Target: Hemerythrin-like domain-containing protein, from Actinomycetes (the sequence may be one domain of it).

Target sequence: MPAVPDRLAAWGQQLVETHDRLRDELDRLLDELDETSALTPDLRSHCVAFCGAVGRHHTSEDGTAFPALAAQYPELQDTLDGLARDHHVVAGILQSIDAVLTGSDDLAQARSDIDGLAAILESHFRWEERAIVAALDGLAEPGLTAERLFGREV

Starting binder sequence: MRPMSLEEAEKDFERVLPYLLRWLASAPGDPAEADRRRDEAQGFLSHAAQLLHDYRERDRRERAQ

A model of the two together, with the target as the first chain:
């Protein structure tokens, strides 16, 4: 079976695509929150699923993408450490949102918290893309997948 | 990713700061956890501020041409 061509595995482009999928889903979630009069079970489930997807994305980066980059580009270690610390901020925010979603029916609070998450994620995604997309495009390690690197489900 | 305008970058930064401050204000009572949260939020904010700076520099260069 032939190897996947390097251009199809341009991992910087795949990171941007992963972020764009999350951006699109977040936009849809915010629209849904604006179009409802209540925090219905389905809407709550969508919010929880989105937060889970963000968490998996960062866990995969911390566990796979960043170590792979550090191995090939040791000079990026400080940058990668900073990105991982940014993931700690996001993780804390996700935990706070989960508490609201499981502990209340407060639509206005959920909407406000998801809007705040959107601002945080956009800032983080743009900084991360600026910092590592070019390095990811040069990544030579074999056997990587978008799921392993970025937590993107098939 | 599509290029962001300077106005959009400024609005994004204006959204980030108040939310980080609210999140910090909800920190748990453990002093070590609160200190970690503060340090990490400060690092996050410095990244956001650098992004805004980069957009301002790009805009300034484009206007000078």
């Amino acid at each position: 079976m032939p190897a996947v061509p390097d251009r199809l595995a341009a991992w910087g482009q795949q990171l941007v695509e992963t972020h764009d999928r999350l951006r699109d889903e977040l936009d849809r979630l915010l629209d849904e929150l604006d179009e409802t009069s209540a925090l219905t079970p389905d809407l709550r489930s969508h919010c929880v699923a989105f937060c889970g997807a963000v968490g998996r994305h960062h866990t995969s980066e911390d566990g796979t993408a960043f170590p792979a980059l550090a191995a090939q580009y040791p000079e990026l270690q400080d940058t990668l450490d900073g990105l991982a610390r940014d993931h700690h901020v996001v993780a804390g925010i996700l935990q706070s949102i989960d508490a609201v979603l499981t502990g209340s029916d407060d639509l206005a609070q959920a909407r406000s918290d998801i809007d705040g998450l959107a601002a945080i994620l956009e800032s983080h995604f743009r900084w991360e893309e600026r910092a590592i997309v070019a390095a990811l495009d040069g990544l030579a390690e074999p056997g990587l997948t978008a799921e392993r690197l970025f937590g993107r489900e098939v | 990713m599509r290029p962001m305008s300077l106005e959009e970058a400024e609005k994004d930064f204006e959204r980030v700061l108040p939310y980080l401050l609210r999140w910090l204000a909800s920190a748990p009572g453990d002093p070590a956890e609160a200190d970690r949260r503060r340090d990490e939020a400060q690092g996050f904010l410095s990244h956001a501020a650098q992004l805004l700076h980069d957009y301002r520099e790009r805009d300034r260069r484009e206007r000078a041409q």

Both the structures and the binding outcomes below are computed, the outcomes being estimated from predicted interfaces; nothing here has been measured.

## Step 1: The N-terminal loop and helix 1

What M1S, R2P, Y19F and W23Y do together, basically, is leave predicted binding as it was, so the starting design remains the running best. On helix 1, binder Phe19 keeps target Gly116 and Ile120 but loses Ile93, while Tyr23 keeps Val89 and Gly92 and also loses Ile93. In the loop, Ser1 gives up Met1's contact with target Val16, and Pro2 removes a positive charge near target Arg126 while its backbone hydrogen-bonds to that residue. The likely reason for the tie is that both helix positions stay aromatic.

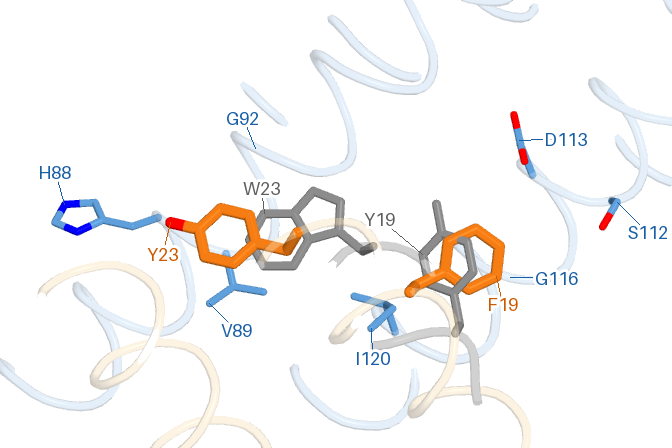
Y19F and W23Y beside target residues including Val89, Gly92, Gly116 and Ile120, with the old side chains in gray, the new ones in orange and the target's residues in blue. Here and below, any dashes link polar atoms that lie close in one sampled model; the text counts only contacts that most of the models share.

## Step 2: The loop between the helices

For binding to the target, G29P is predicted to be inconsequential, and the running best stays. Binder residue 29 has no steady target contact as either glycine or proline. Binder Leu51 loses its contact with target Ser123, apparently at little cost. A plausible reading is that this loop position lies too far from the target to matter directly.

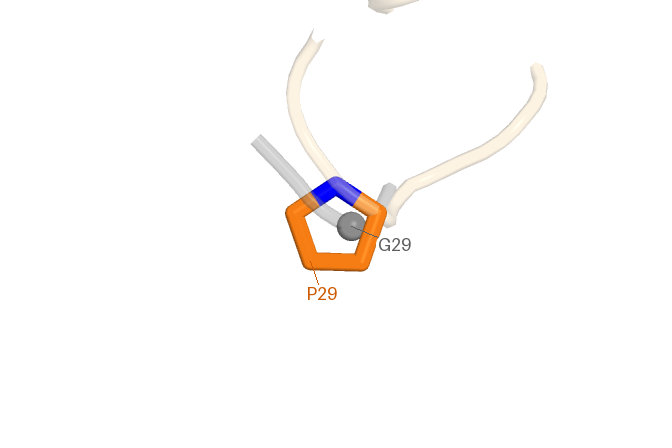
G29P in the binder's loop, with no target residue close enough to be drawn.

## Step 3: Loop residue 4

For the M4L variant, predicted affinity for the target relative to the running best stays level, and the mutation is not carried forward. Met4 rests against target Arg126, and so does Leu4. One hydrophobic side chain replaces another, which probably explains the tie, even though binder Arg15 loses its hydrogen bond to the backbone of target Asp115.

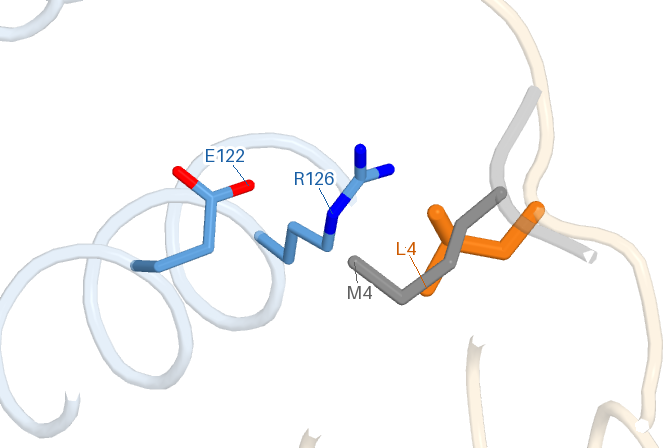
M4L beside target Glu122 and Arg126.

## Step 4: The far end of helix 2

What D54Y does, basically, is leave predicted binding as it was; the running best is unchanged. Asp54 forms a salt bridge with target Arg130. Tyr54 has no charge to offer but lies against the same arginine. The inference is that contact with the aromatic ring roughly makes up for the lost charge pairing.

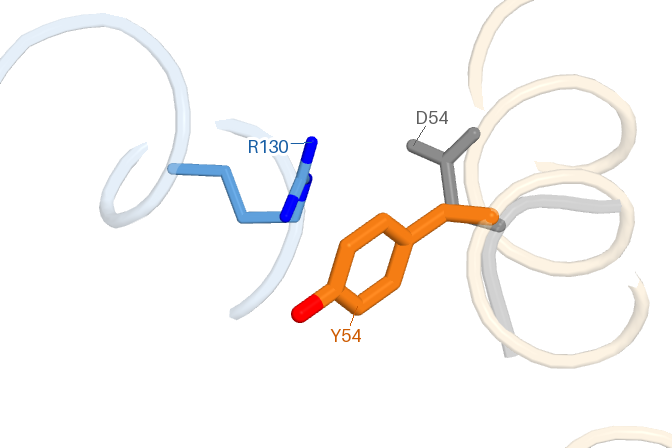
D54Y beside target Arg130.

## Step 5: Helix 2 facing His88

For binding to the target, E40T is predicted to be harmful, so it is dropped. Glu40 hydrogen-bonds to target His88 and packs against it. Thr40 loses both contacts and touches target Arg85 instead. Binder Tyr19 gains contacts with target Asp115 and Ala119, but these don't rescue the design. Threonine is shorter and uncharged, so it probably can't replace what glutamate does here.

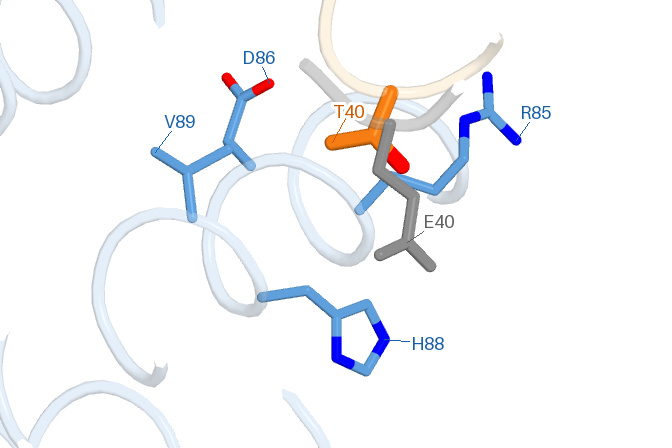
E40T beside target Arg85, Asp86, His88 and Val89.

## Step 6: Both helices and the loop between them

For the Y19F, D30G, H47R, D54Y variant, predicted affinity for the target relative to the running best rises, and this becomes the new running best. Phe19 keeps all of Tyr19's contacts and adds target Asp113. Arg47 still packs on target Gly82 and Trp127, and now forms a salt bridge with target Asp86, despite lying near the like-charged Arg85. Tyr54 again covers target Arg130, and Gly30 touches nothing steadily. The new charge pairing at 47 is a reasonable candidate for the gain, but the four mutations are not separated.

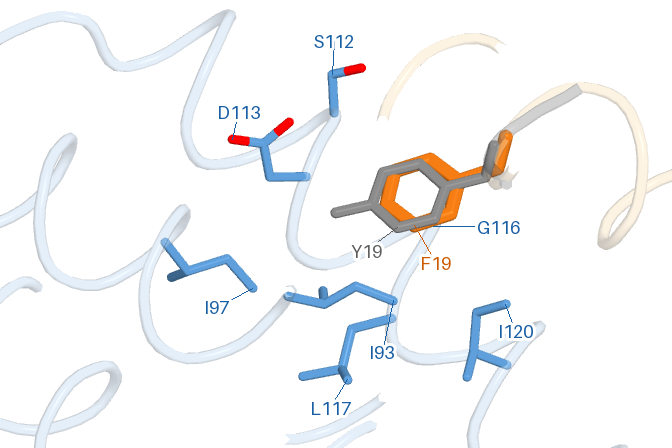
Y19F beside target residues including Ile93, Asp113, Gly116 and Ile120.

## Step 7: The hydrophobic core and residue 40

What F19K, L20T, E40D and F44M do together, basically, is reduce predicted binding; the running best stays. Lys19 and Thr20 make only loose contacts where Phe19 and Leu20 had packed on target Ile120. Asp40 loses target His88, and Met44 keeps Val89 and Ile120 but gives up Asp86, Ser123 and His124. The binder also settles into a shifted position. Putting a charged and a polar side chain into a greasy patch probably contributes.

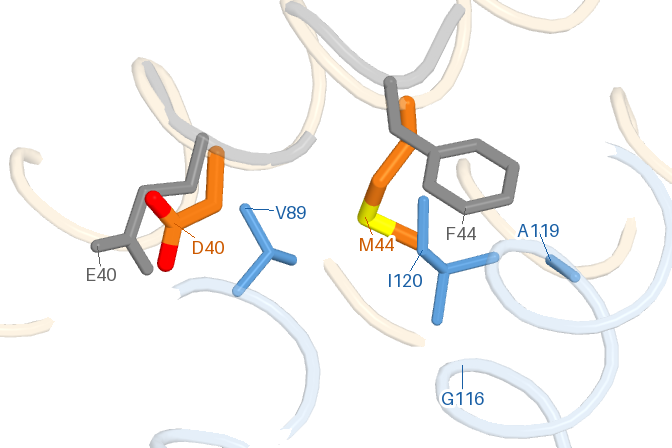
F44M and E40D beside target Val89, Gly116, Ala119 and Ile120, with the old binder laid onto the new pose.

## Step 8: Residue 40 again

For binding to the target, E40F is predicted to be very harmful, and it is discarded. Glu40 hydrogen-bonds to target His88. With Phe40, the model doesn't settle on a trustworthy arrangement, so no new contacts can be read. Phenylalanine is bulkier and can't form that side-chain hydrogen bond, which may be the reason.

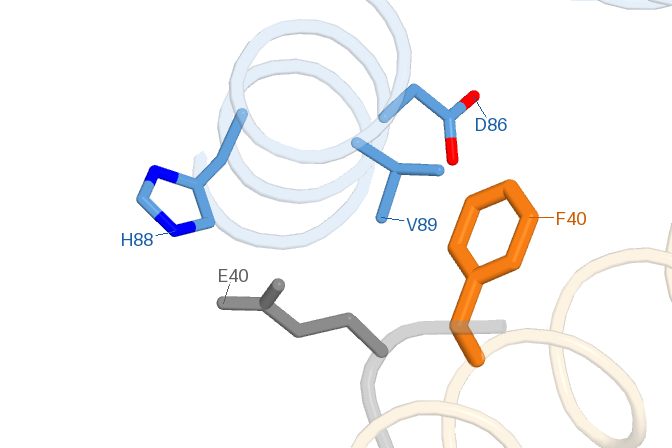
E40F beside target Asp86, His88 and Val89.

## Step 9: Four helix positions

For the F19L, A41K, R47H, L51E variant, predicted affinity for the target relative to the running best falls sharply, so none is kept. In the running best, Phe19 packs on target Ile93 and Ile120, Arg47 pairs with Asp86, and Leu51 lies on Arg126 and Trp127; Ala41 is only near Val89. The new complex can't be placed reliably. Replacing hydrophobic Leu51 with a charged residue is one possible cause among four.

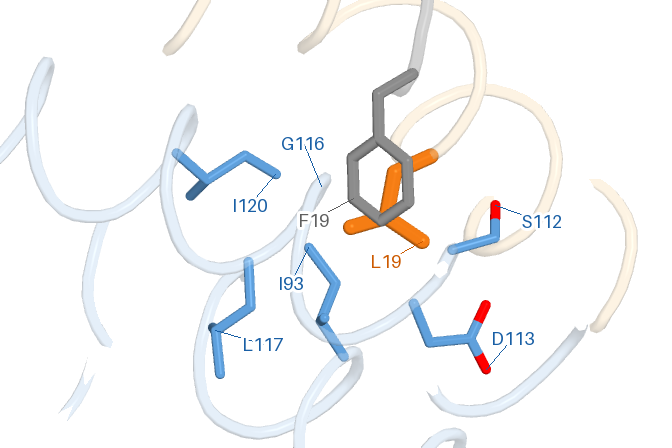
F19L beside target residues including Ile93, Asp113, Gly116, Leu117 and Ile120.

## Step 10: Residues 19, 40, 44 and 47

What F19L, E40D, F44L and R47Y do together, basically, is greatly reduce predicted binding; the running best stands. Leu19 actually gains target Ile97 and Leu117, and Asp40 keeps its hydrogen bond to His88 while adding a salt bridge with Arg85. Against that, Leu44 loses target Ile120, Ser123 and His124, and Tyr47 loses the salt bridge with Asp86. Lost aromatic bulk at 44 and lost charge at 47 may outweigh the gains.

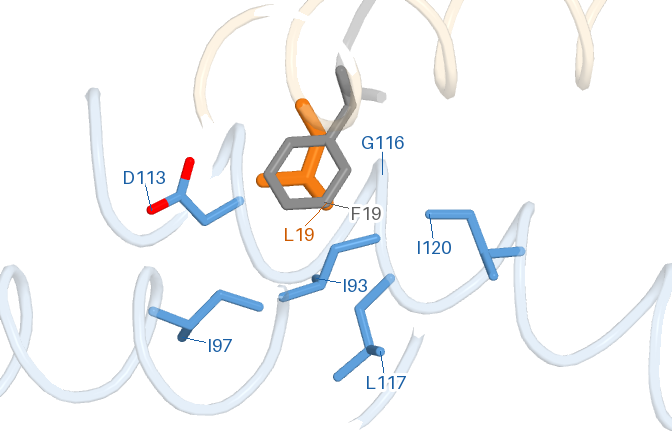
F19L beside target residues including Ile93, Ile97, Gly116 and Leu117, with the old binder laid onto the new pose.

## Step 11: Loop, helix 1 and residue 54

For binding to the target, R2V, R15K, L20A and Y54E together are predicted to be very harmful, and all are dropped. Val2 loses the backbone hydrogen bond to target Arg126. Lys15 loses both its salt bridge and its hydrogen bond with Asp115, and the smaller Ala20 no longer reaches Ile120. Glu54 does gain a salt bridge with Arg130. One favorable charge pair probably can't offset so many losses.

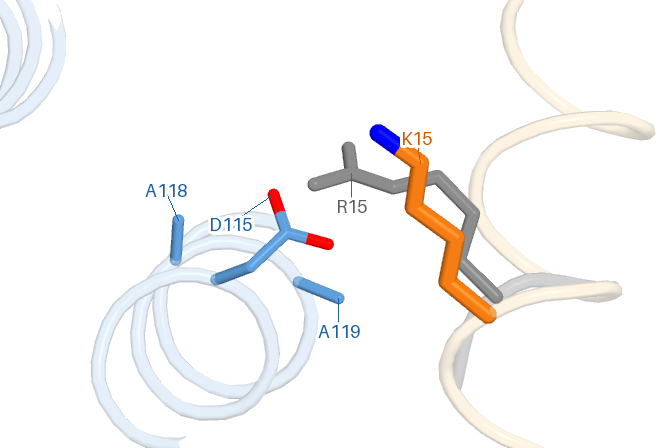
R15K beside target Asp115, Ala118 and Ala119.

## Step 12: Helix 1 near Glu122

For the D12L variant, predicted affinity for the target relative to the running best rises, and Leu12 is carried forward in a new running best. Asp12 sits close to target Glu122, negative beside negative. Leu12 packs on target Ala119, Glu122 and Ser123 instead. Removing the repulsion and adding hydrophobic contact is the likely reason, and here a single mutation accounts for the change.

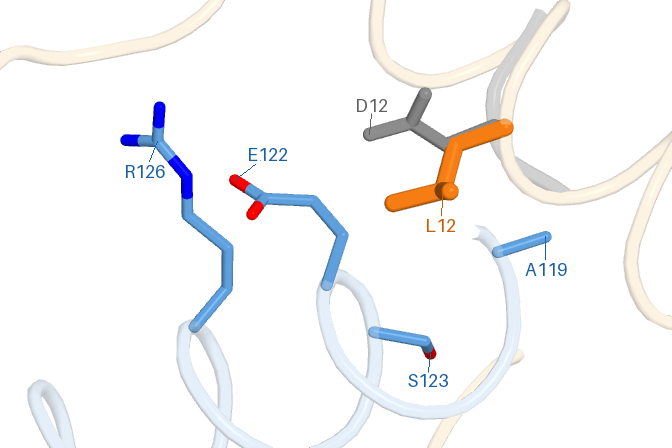
D12L beside target Ala119, Glu122, Ser123 and Arg126.

## Step 13: Residues 4, 19, 40 and 54

What M4L, F19Y, E40H and Y54N do together, basically, is greatly reduce predicted binding, so the running best stays. Before the change, Met4 covers target Arg126, Phe19 packs on Ile93, Gly116 and Ile120, Glu40 bonds to His88, and Tyr54 covers Arg130. Afterwards no dependable pose emerges. Losing glutamate's negative charge at 40 is one suspect, but the step doesn't isolate it.

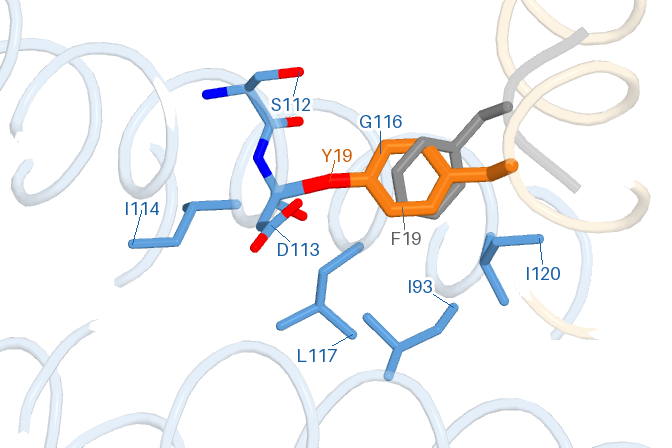
F19Y beside target residues including Ile93, Asp113, Gly116 and Ile120.

## Step 14: Loop residue 2

For binding to the target, R2S is predicted to be inconsequential; the running best is retained. Arg2 places its positive charge near target Arg126 while its backbone hydrogen-bonds to that residue. Ser2 drops the charge and keeps the backbone bond. That preserved bond may be why the side chain matters so little.

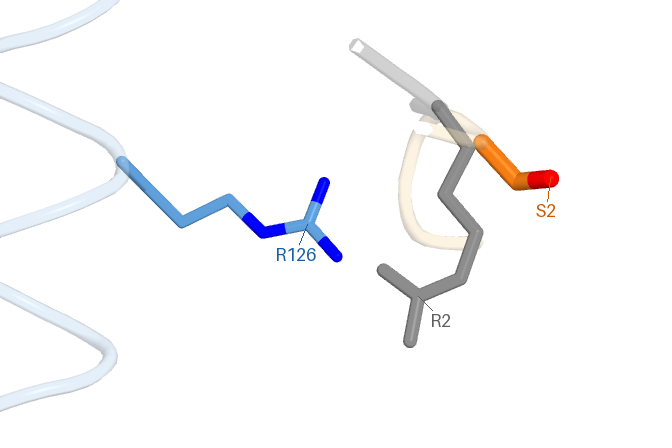
R2S beside target Arg126.

## Step 15: Aromatic and aliphatic exchanges

For the M4W, F19I, W23L, R47Y variant, predicted affinity for the target relative to the running best falls sharply, and nothing is carried forward. The binder shifts on the surface. Ile19 loses target Gly116 and Ile120, Leu23 loses Ile93 and the hydrogen bond to Ser96, and Tyr47 loses the salt bridge with Asp86. Trp4 only grazes Ser123. Arg2 now pairs with Asp86, but the smaller, non-aromatic residues at 19 and 23 probably fill the interface less well.

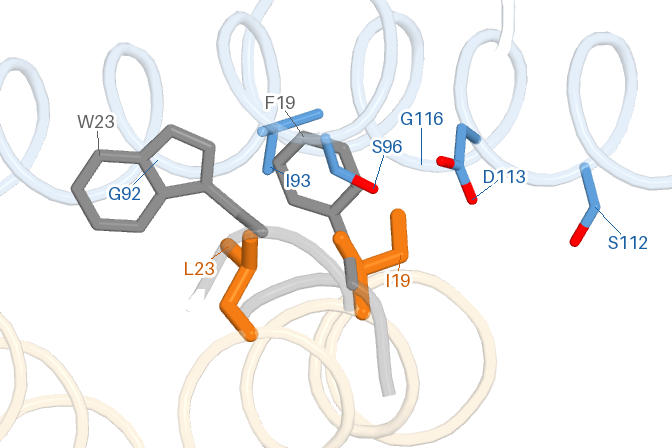
F19I and W23L beside target residues including Gly92, Ile93, Ser96 and Asp113, with the old binder laid onto the new pose.

## Step 16: Residues 19, 39, 48 and 50

What F19A, D39H, A48V and Q50K do together, basically, is reduce predicted binding; the running best stays. Ala19 loses target Ile93, and His39 loses Asp39's salt bridge with Arg85. Val48 gains packing on Ser123, and Lys50 still rests on Trp127. The smaller side chain at 19 and the missing charge pair at 39 are the likelier costs, though they are not separated.

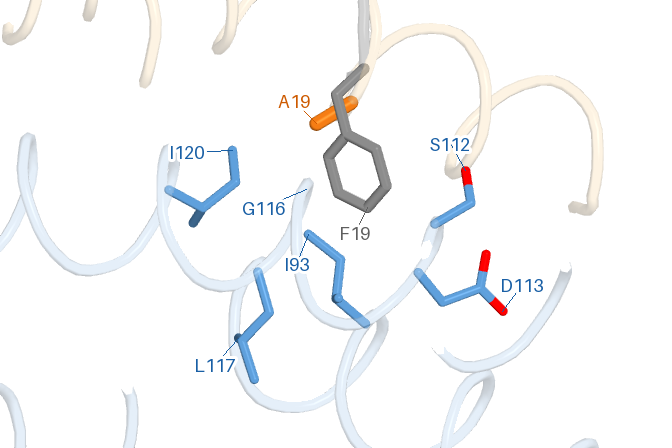
F19A beside target residues including Ile93, Gly116, Leu117 and Ile120.

## Step 17: Helix 1, residue 23

For binding to the target, W23Y is predicted to be inconsequential, so Trp23 remains. Trp23 packs on target Gly92 and Ile93 and hydrogen-bonds to Ser96. Tyr23 keeps the packing and loses the hydrogen bond. Aromatic contact appears to count for more than that bond.

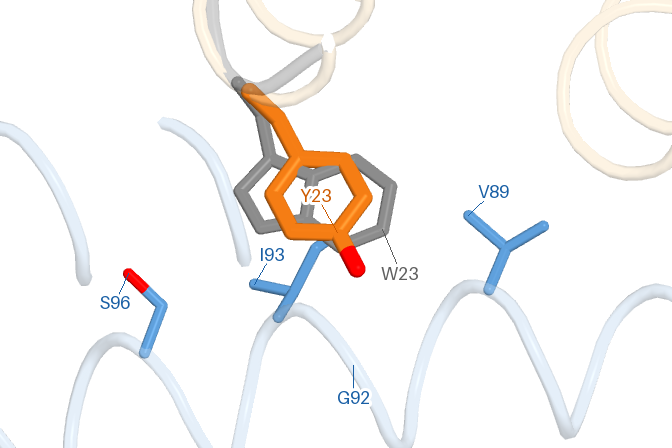
W23Y beside target Val89, Gly92, Ile93 and Ser96.

## Step 18: Helix 1 and residue 48

For the L12I, F19L, L20T, A48Y variant, predicted affinity for the target relative to the running best falls sharply, and the mutations are rejected. Ile12 keeps target Ala119 but loses Glu122 and Ser123. Leu19 gains Ile97 and loses Ile120, which Thr20 also gives up. Tyr48 packs on Ser123, while binder Arg15 loses its hydrogen bond to the backbone of Asp115. Polar Thr20 in a hydrophobic spot may be part of the cause.

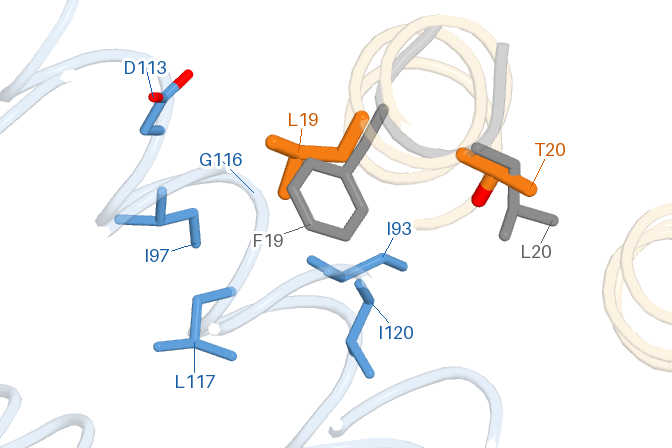
F19L and L20T beside target residues including Ile93, Ile97, Gly116 and Ile120, with the old binder laid onto the new pose.

## The final design

The overall best is the design from Step 12, predicted to bind far better than the start. It carries D12L, Y19F, D30G, H47R and D54Y.

Final binder sequence: MRPMSLEEAEKLFERVLPFLLRWLASAPGGPAEADRRRDEAQGFLSRAAQLLHYYRERDRRERAQ

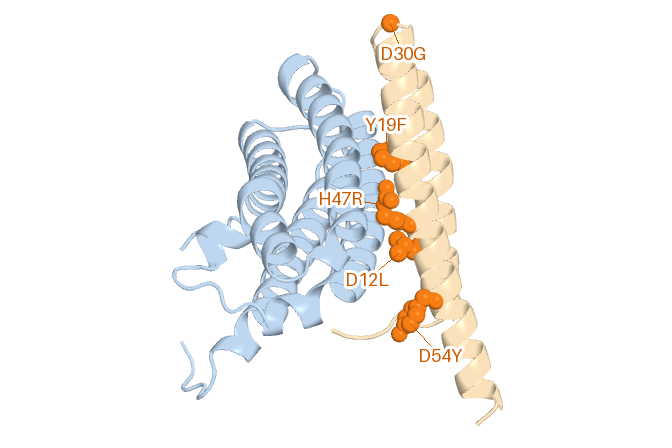
The whole final complex, with the target in pale blue, the binder in pale orange and the side chains that differ from the start as orange spheres.

## What this target wants from a binder

The predictions favor a hydrophobic helix 1 against target Ile93, Ala119 and Ile120. Leucine at 12 has the clearest support, since it alone replaces a repelled aspartate and improves the design. Position 23 accepts tryptophan or tyrosine. Phenylalanine suits 19; leucine, isoleucine, alanine and lysine there appear only in losing combinations, so their individual costs are unknown. The same doubt covers replacements for Leu20 and Phe44.

On helix 2, keep glutamate at 40, facing target His88: threonine and phenylalanine each do worse there on their own. Arginine at 47 can pair with target Asp86, and aspartate at 39 with Arg85, though neither benefit is isolated. At 54, aspartate and tyrosine perform alike in the starting design. Arg15, which pairs with target Asp115, is also worth keeping, on similarly shared evidence.

The loops are more forgiving. Position 2 tolerates proline or serine, both of which keep the backbone bond to target Arg126, and position 4 accepts leucine in the starting design. Above all, avoid negative charge beside target Glu122, and be wary of polar or shrunken side chains in the hydrophobic patch.